Substitutions in a nanobody against the ATP synthase epsilon chain

The starting design is a 113-residue nanobody, modelled with all three of its CDR loops resting on strands and neighbouring loops of the ATP synthase epsilon chain from Candidatus Pelagibacteraceae. Every structure here is computed, and every binding outcome is judged from those models rather than measured.

Target sequence: MQVDIVTPEKVLFSEKDISMVTIPGIEGQMGILDNHLPVVTFLKPGVINIEKSENKYFFTTGGVVDFKNNSLSILCQEVFDVKDFSDKQINNLKERANKKLEDTNSTDHDIFISNALIDELNLLKTK

Starting design: QVQLQESGGGLVQAGGSLRLSCAASGNTFSIYYMGWYRQAPGKEREFVAAIFRSGNALYADSVKGRFTISRDNAKNTVYLQMNSLKPEDTAVYYCASLLGAYWGQGTQVTVSS

Structure prediction before any mutation:
């Protein structure tokens, strides 16, 4: 299948002949294989795993997934190659999430996403 | 940069219909995801509908079955067909591209009882 990871600024990843992608879907972890049925779902913060000869890992802060006609588009506001994901970037994201949790105008969704982001970032730090 | 221009808003009686249009120009990333949001006075802006490059669509529960989003890739234009309109659909409707990175100026929709 074709796989694109897209931000508002650029296409971060674009490759064909991908057999499987694992995504952190809002309702749970989900694997997308070749010829999977059409799907649209939301992402929670977490790791995207693109399976090739050597797996590639991207950390997303959330987004949307669109799959149809063997083409997978992963649309993220923010996404990072895990190999290049620095402690400074991780700490900056945690600070922003903590500020969102303290904001009295935050919605239930904002609180859910911010907590999920902190939890997933903490898991990365144990590596 | 991306420019979004809404049109088709107006005043309509409850039960009536309107069709909104959003013409996009600028970079190619707008084609991945385009959608409609709305904001009633004193309320937060809320999601209405979105359409992807693939043709897949999403709808808010409050508009499912009444609203239809579509796109014309040749014109780089997205449409929102709004049927069975209710007074609670009264809002400013905004077109947006890729995860809210770019917004239009908005078009007023007013549904009278």
């Amino acid at each position: 299948m074709q796989v694109d990871i897209v931000t508002p600024e650029k296409v971060l990843f674009s490759e064909k002949d991908i057999s499987m992608v694992t995504i952190p879907g809002i309702e749970g972890q989900m694997g997308i294989l070749d010829n999977h049925l059409p799907v649209v779902t939301f992402l929670k913060p977490g790791v995207i795993n693109i399976e090739k000869s050597e797996n590639k890992y991207f950390f997303t802060t959330g987004g949307v997934v669109d799959f149809k006609n063997n083409s997978l588009s992963i649309l993220c506001q923010e996404v990072f190659d895990v190999k290049d994901f620095s402690d400074k970037q991780i700490n900056n994201l945690k600070e922003r999430a903590n500020k969102k949790l303290e904001d009295t105008n935050s919605t239930d969704h904002d609180i859910f996403i911010s907590n999920a982001l902190i939890d997933e970032l903490n898991l990365l730090k144990t590596k | 940069q991306v420019q979004l221009q809404e049109s088709g808003g107006g005043l309509v009686q409850a039960g009536g219909s309107l069709r909104l249009s959003c013409a996009a120009s600028g970079n190619t990333f707008s084609i991945y995801y385009m959608g409609w949001y709305r904001q009633a006075p004193g309320k937060e802006r809320e999601f209405v509908a979105a359409i992807f490059r693939s043709g897949n669509a999403l709808y808010a529960d409050s508009v499912k079955g009444r609203f239809t989003i579509s796109r014309d890739n040749a014109k780089n234009t997205v449409y929102l067909q709004m049927n069975s309109l209710k007074p609670e659909d009264t809002a400013v409707y905004y077109c947006a591209s890729l995860l809210g990175a770019y917004w239009g100026q908005g078009t007023q929709v007013t549904v009278s009882s």

Numbering runs sequentially along each chain and follows no antibody scheme. In CDR1, binder F29, Y32 and Y33 together cover target V6, E9, K10, V11 and L75. In CDR2, binder F52, S54, N56 and L58 gather around target V40 and D66, while binder R53 pairs with target D4. In CDR3, binder L98, L99 and A101 meet target P8, V64 and the stretch from L75 to Q77. Each variant makes substitutions in the current lead, the best binder design so far, which at first is the starting design.

Binder Y32, in CDR1, rests against target V6 and L75. Might the Y32L variant be expected to bind the target more poorly?

Prediction: Yes, poorer binding is expected. The variant cannot be placed reliably on the target, so its contacts are unknown. Leucine may cover these two nonpolar side chains less well than a broad tyrosine ring does.

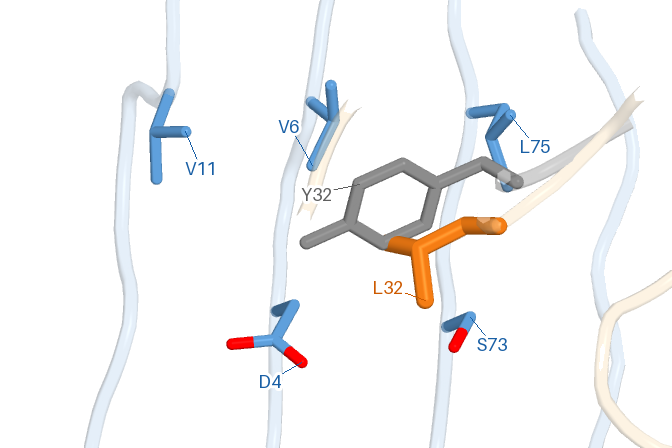
Y32L near target D4, V6, V11 and L75, with the old side chain gray, the new one orange and target residues blue. Here and below, any dashes link polar atoms that lie close in one sampled model; the text goes by what most predictions agree on, which may be fewer bonds.

Binder N56, in CDR2, touches target V40 and hydrogen-bonds to target D66 and the backbone of F67. N56R: keep or toss, binding-wise?

Prediction: Toss; modelled binding worsens greatly, and no trustworthy pose emerges. Arginine might seem a good partner for an aspartate, but it is probably too long for a site where a compact amide bonds to both side chain and backbone.

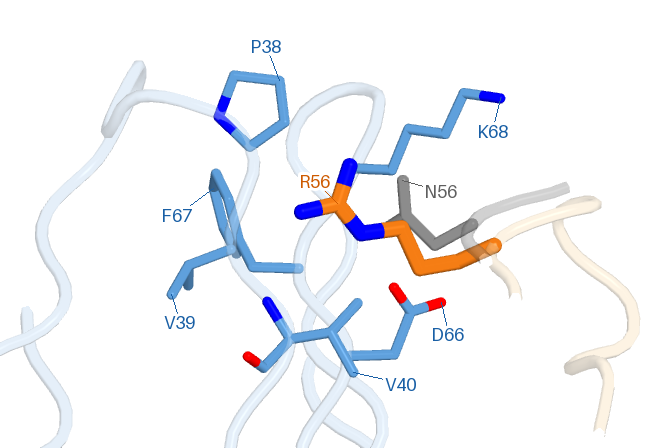
N56R beside target V40, D66, F67 and K68.

Binder F52, in CDR2, lies across target V40, V64, D66 and L75. Does the F52Y variant lose or gain affinity relative to the current lead?

Prediction: It loses predicted affinity. There is no dependable pose to inspect, but the added hydroxyl may be costly to bury in this largely nonpolar patch.

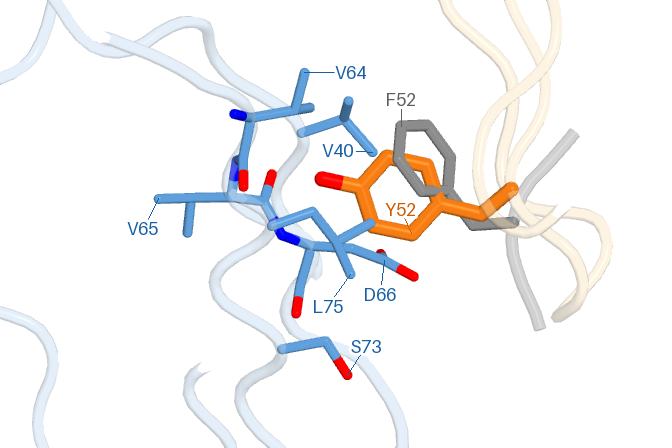
F52Y among target V40, V64, D66 and L75.

Binder F29, in CDR1, contacts target V6, E9, K10 and V11, where two strands join through a short loop. True or false: would F29W cost the binder some of its binding?

Prediction: False; it gains binding in the model and becomes the current lead. W29 lies along target V6, T7 and P8, and binder Y32 picks up contact with target D4. The longer side chain may follow this turn more closely, and the neighbouring contact may also help.

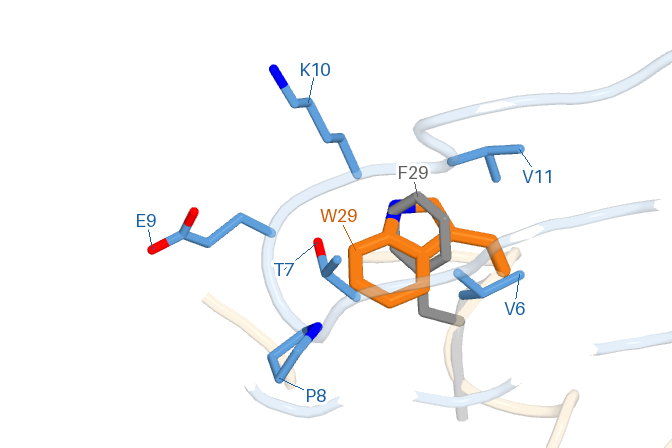
F29W at the target stretch from V6 to V11.

In the current lead, binder N56 touches target V40 and K68 and still hydrogen-bonds to D66 and the F67 backbone. What is the net effect on binding when N56R is made in this background?

Prediction: A large net loss is expected, again without a reliable pose. The change in CDR1 apparently does nothing to make room for arginine in CDR2.

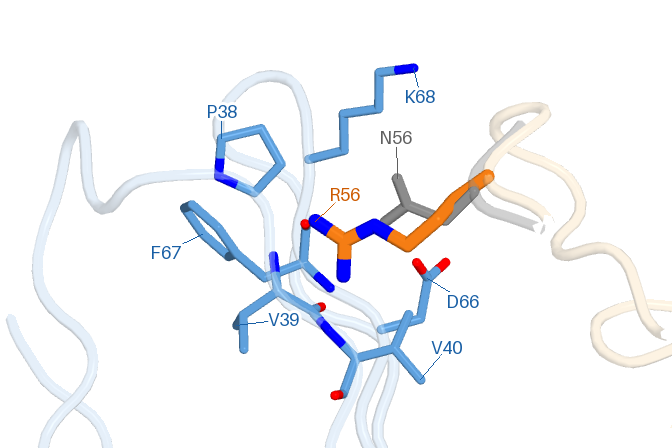
N56R laid onto the earlier design's pose, near target V40, D66, F67 and K68.

Binder R53, in CDR2, forms a salt bridge with target D4, and binder L99, in CDR3, now touches only target Q77. Might R53K+L99F be expected to bind more poorly?

Prediction: No; it is expected to bind better, and both substitutions join W29 in the current lead. K53 keeps the salt bridge, while F99 spreads over target G63, L75, C76 and Q77. Binder Y33 eases away from target L75. The ring's wider coverage is a plausible source of the gain, but the two substitutions arrive together and neither can be credited alone.

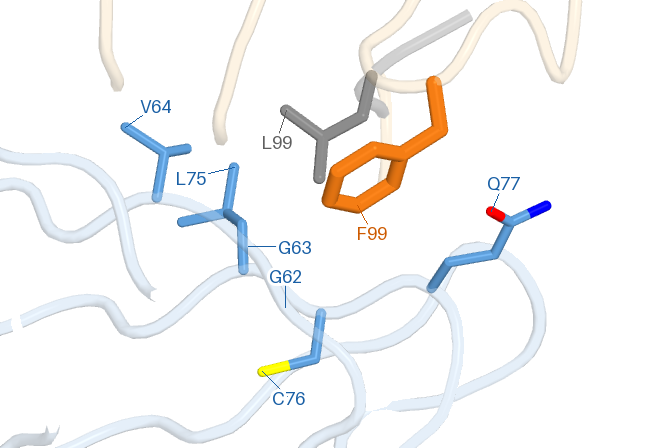
L99F beside target G63, L75, C76 and Q77.

Binder F52 now sits against target V40, V64 and D66. F52L: keep or toss?

Prediction: Toss; computed binding falls sharply. L52 reaches the same three residues, so its partners alone do not explain the drop. Elsewhere, binder Y32 loses its hydrogen bond to target D4 and its packing against D4 and V6, while binder Y33 and L58 gain contact with target L75 and F42, respectively. Replacing the flat ring with a branched chain may shift how the whole nanobody sits.

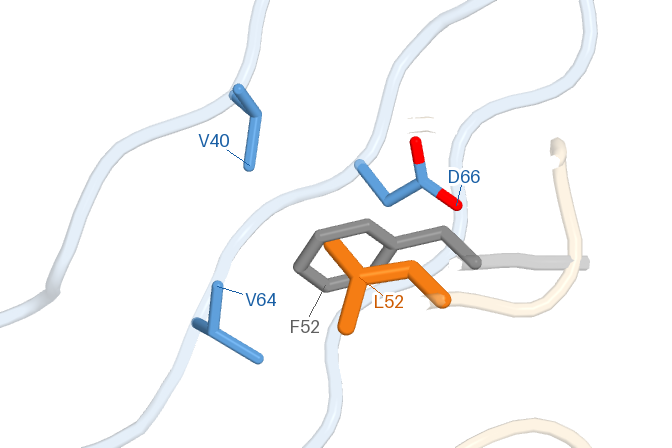
F52L with target V40, V64 and D66.

Binder N56 lies against target V40 and K68, with hydrogen bonds to D66 and the F67 backbone. Would N56D gain or lose affinity compared with the current lead?

Prediction: It is predicted to lose a great deal. D56 touches target V40 and makes a salt bridge with K68, but it also sets a negative charge against D66. Both asparagine hydrogen bonds disappear, as does the backbone hydrogen bond between binder S54 and target D66, although binder Y33 regains target L75. Repulsion and the missing amide donor probably outweigh the new ion pair.

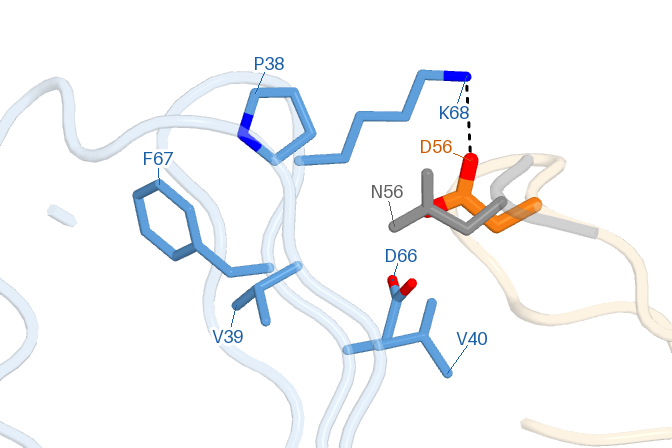
N56D next to target V40, D66, F67 and K68.

Binder K53 pairs with target D4, and binder F99 covers target G63, L75, C76 and Q77. Is it true or false that K53T+F99N would cost the binder some binding?

Prediction: True; much of the predicted binding is lost, and the model finds no convincing placement. Threonine cannot form the salt bridge, and asparagine offers a small polar group in place of a nonpolar ring. Either change, or both, could be responsible.

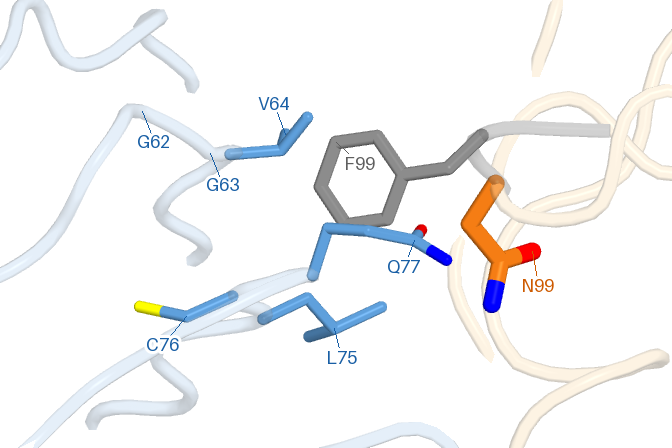
F99N near target G63, L75, C76 and Q77.

Binder Y33, in CDR1, only grazes target L75, while binder L58, in CDR2, leans on target V40. What is the net effect of altering the current lead to give Y33F+L58P?

Prediction: Essentially no net effect is expected, and the substitutions are not carried forward. F33 brushes target L75 just as lightly, and P58 makes no consistent contact with the target. This suggests that the Y33 hydroxyl and the L58 contact contribute little, though opposing effects could cancel.

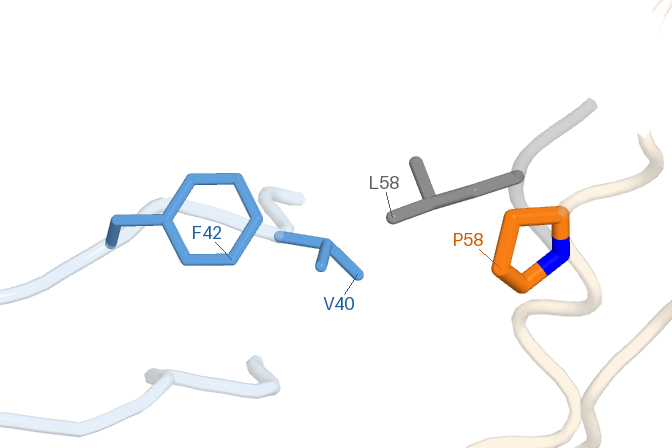
L58P with target V40 and F42.

The ring of binder F52 covers target V40, V64 and D66. Might the F52D variant bind more poorly than the current lead?

Prediction: Yes, far poorer binding is expected, with no credible pose. Aspartate would remove the nonpolar cover from two valines and put a negative charge near target D66, both likely to be unfavorable.

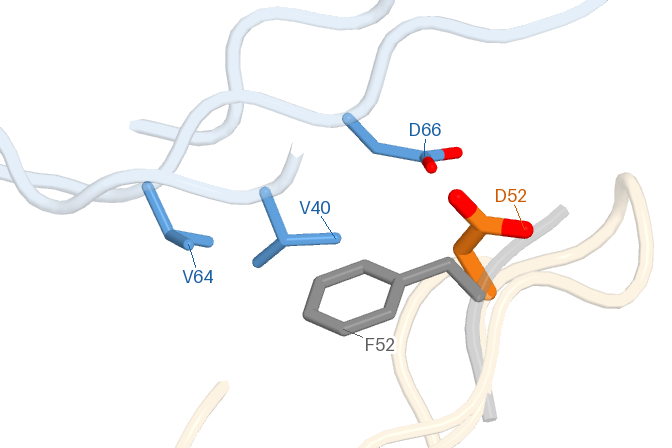
F52D laid onto the earlier design's pose, beside target V40, V64 and D66.

Binder W29 now rests on target V6, T7, P8 and L75. W29R: keep or toss, as far as binding goes?

Prediction: Keep; modelled binding improves, and R29 joins K53 and F99 in the current lead. R29 runs along target V6, P8, E9 and K10 and hydrogen-bonds to the backbone of P8 and E9. Arginine seems to suit this loop because its long stem can pack while its tip donates hydrogen bonds to backbone carbonyls. No salt bridge to target E9 is seen.

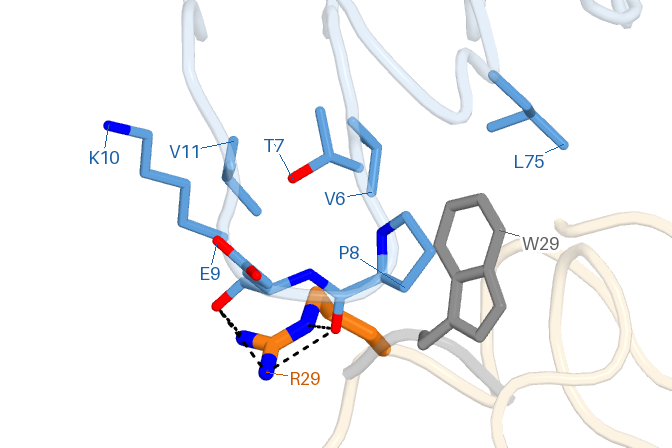
W29R along target V6, P8, E9 and K10.

In the current lead, binder F52 contacts target V40, V64, D66 and L75. Does F52W lose affinity or gain it?

Prediction: It loses much of its computed affinity. W52 keeps target V40, V64 and D66 but gives up L75. The bulkier ring probably cannot settle in the same way. Together with the tyrosine, leucine and aspartate results, this points to a site that is selective for shape as well as nonpolar character.

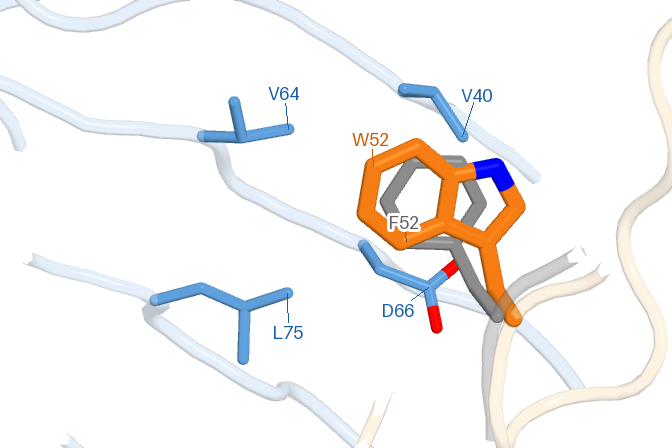
F52W among target V40, V64, D66 and L75.

Binder R29 lies along target V6, P8, E9 and K10, bonding to the loop backbone, and binder K53 pairs with target D4. True or false: would R29N+K53H weaken binding?

Prediction: True, binding is predicted to weaken. N29 hydrogen-bonds to the backbone of target T7 but lacks arginine's packing. H53 only skims target D4, D66, S71 and S73, with no salt bridge. Shorter reach at 29 and a mostly neutral side chain at 53 may both matter, but their effects cannot be separated.

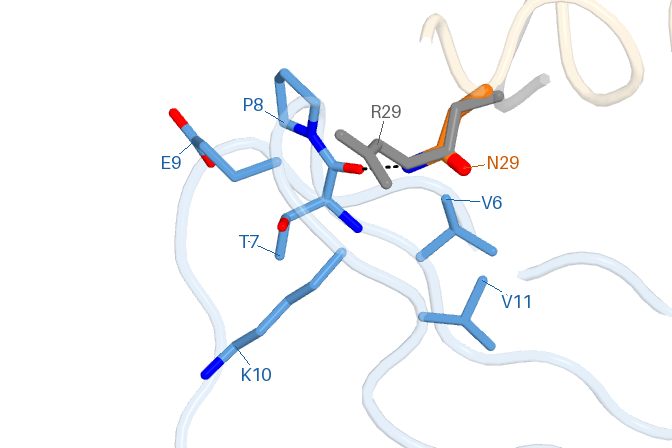
R29N at the target stretch from V6 to V11.

Binder Y32 hydrogen-bonds to target D4 and lies against D4, V6, V11 and L75. Binder S54, in CDR2, makes side-chain and backbone hydrogen bonds with target D66 and touches K68. What is the net effect of Y32I+S54E?

Prediction: A large net loss in modelled binding, with the pose left uncertain. Isoleucine lacks tyrosine's ring and hydroxyl, and glutamate would bring bulk and like charge toward target D66. Either could account for the loss.

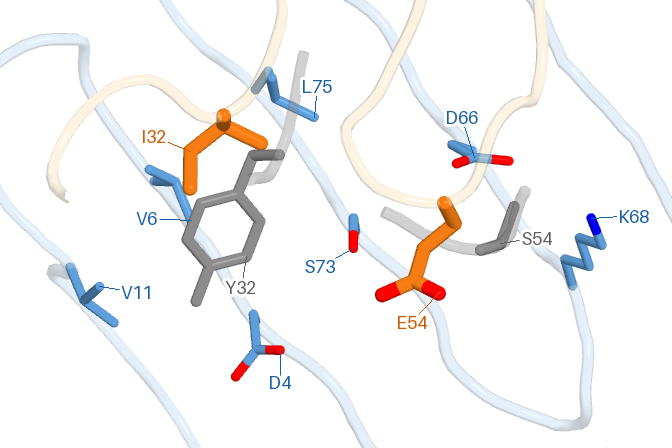
Y32I+S54E with target D4, V6, D66, K68 and L75.

Binder F99 nestles against target P8, G63, L75, C76 and Q77. Should the F99Y variant be expected to bind more poorly?

Prediction: Yes, much poorer binding is expected. Y99 shifts to target F42, G63 and V64, with a backbone hydrogen bond to Q77. Binder R29 loses its packing against target P8, and binder L98 leaves target L75, while binder Y32 and Y33 gain target S73 and L75, respectively. The hydroxyl may not fit where the phenylalanine ring sits, displacing the ring and disturbing its neighbours.

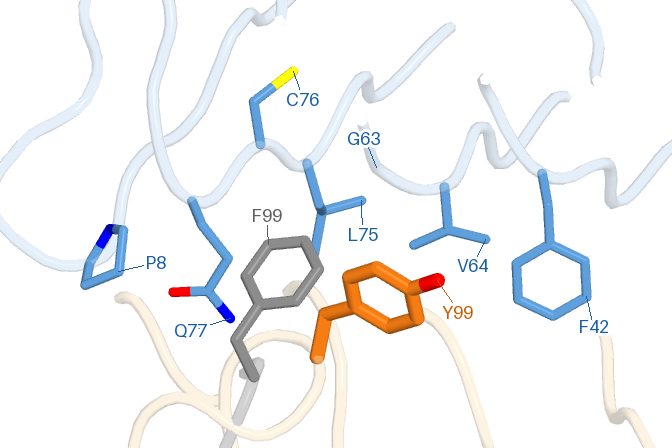
F99Y near target P8, F42, G63, V64, L75 and Q77.

Binder N56 now hydrogen-bonds to target D66 and the backbones of V39 and F67, and touches V40 and K68. N56S: keep or toss?

Prediction: Toss; predicted binding worsens. S56 retains only the hydrogen bond to target D66. Binder R29 also loses its hold on target V6 and P8, although binder S30 gains contacts with target P8 and K10, and binder Y32 with target S73. Serine is probably too short to bridge to the target backbone as asparagine does.

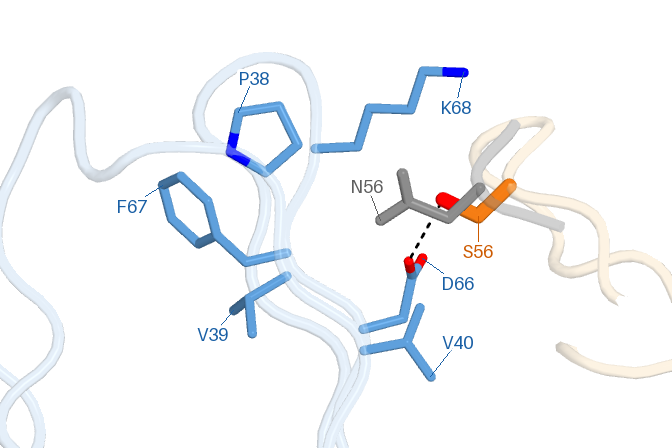
N56S beside target V39, V40, D66, F67 and K68.

The best design overall is the one reached with W29R. It differs from the start by F29R+R53K+L99F, is predicted to bind far better, and has a confidently modelled interface.

Final design: QVQLQESGGGLVQAGGSLRLSCAASGNTRSIYYMGWYRQAPGKEREFVAAIFKSGNALYADSVKGRFTISRDNAKNTVYLQMNSLKPEDTAVYYCASLFGAYWGQGTQVTVSS

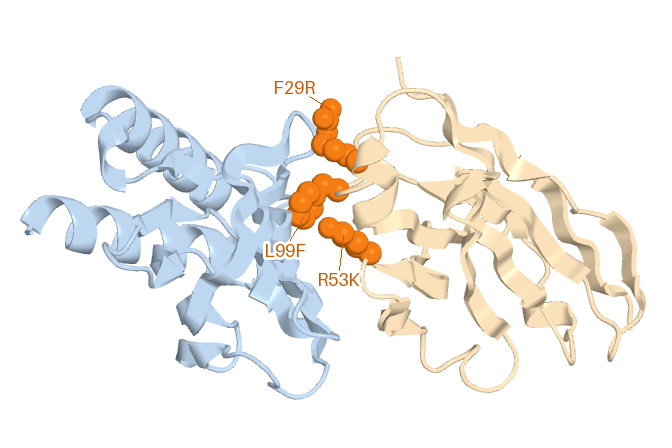
The whole final complex, with the target pale blue, the binder pale orange and the side chains that differ from the start as orange spheres.

The predictions favor a binder with two phenylalanines on the target's strands: F52 over target V40, V64, D66 and L75, and F99 against target P8, G63 and L75 to Q77. Around them, they favor asparagine at binder 56 to bond with target D66 and the nearby backbone, and arginine at binder 29 to pack along the target's P8–E9 loop and bond to its backbone. The best model also has tyrosine at binder 32 and lysine at 53 engaging target D4, and serine at 54 engaging target D66, although the evidence for 53 and 54 comes only from paired substitutions. Binder positions 33 and 58 appear more tolerant.

The predictions argue against adding a hydroxyl to either phenylalanine, making position 52 smaller, larger or charged, replacing the tyrosine at 32 with an aliphatic side chain, lengthening or shortening the side chain at 56, and placing acidic residues near target D66.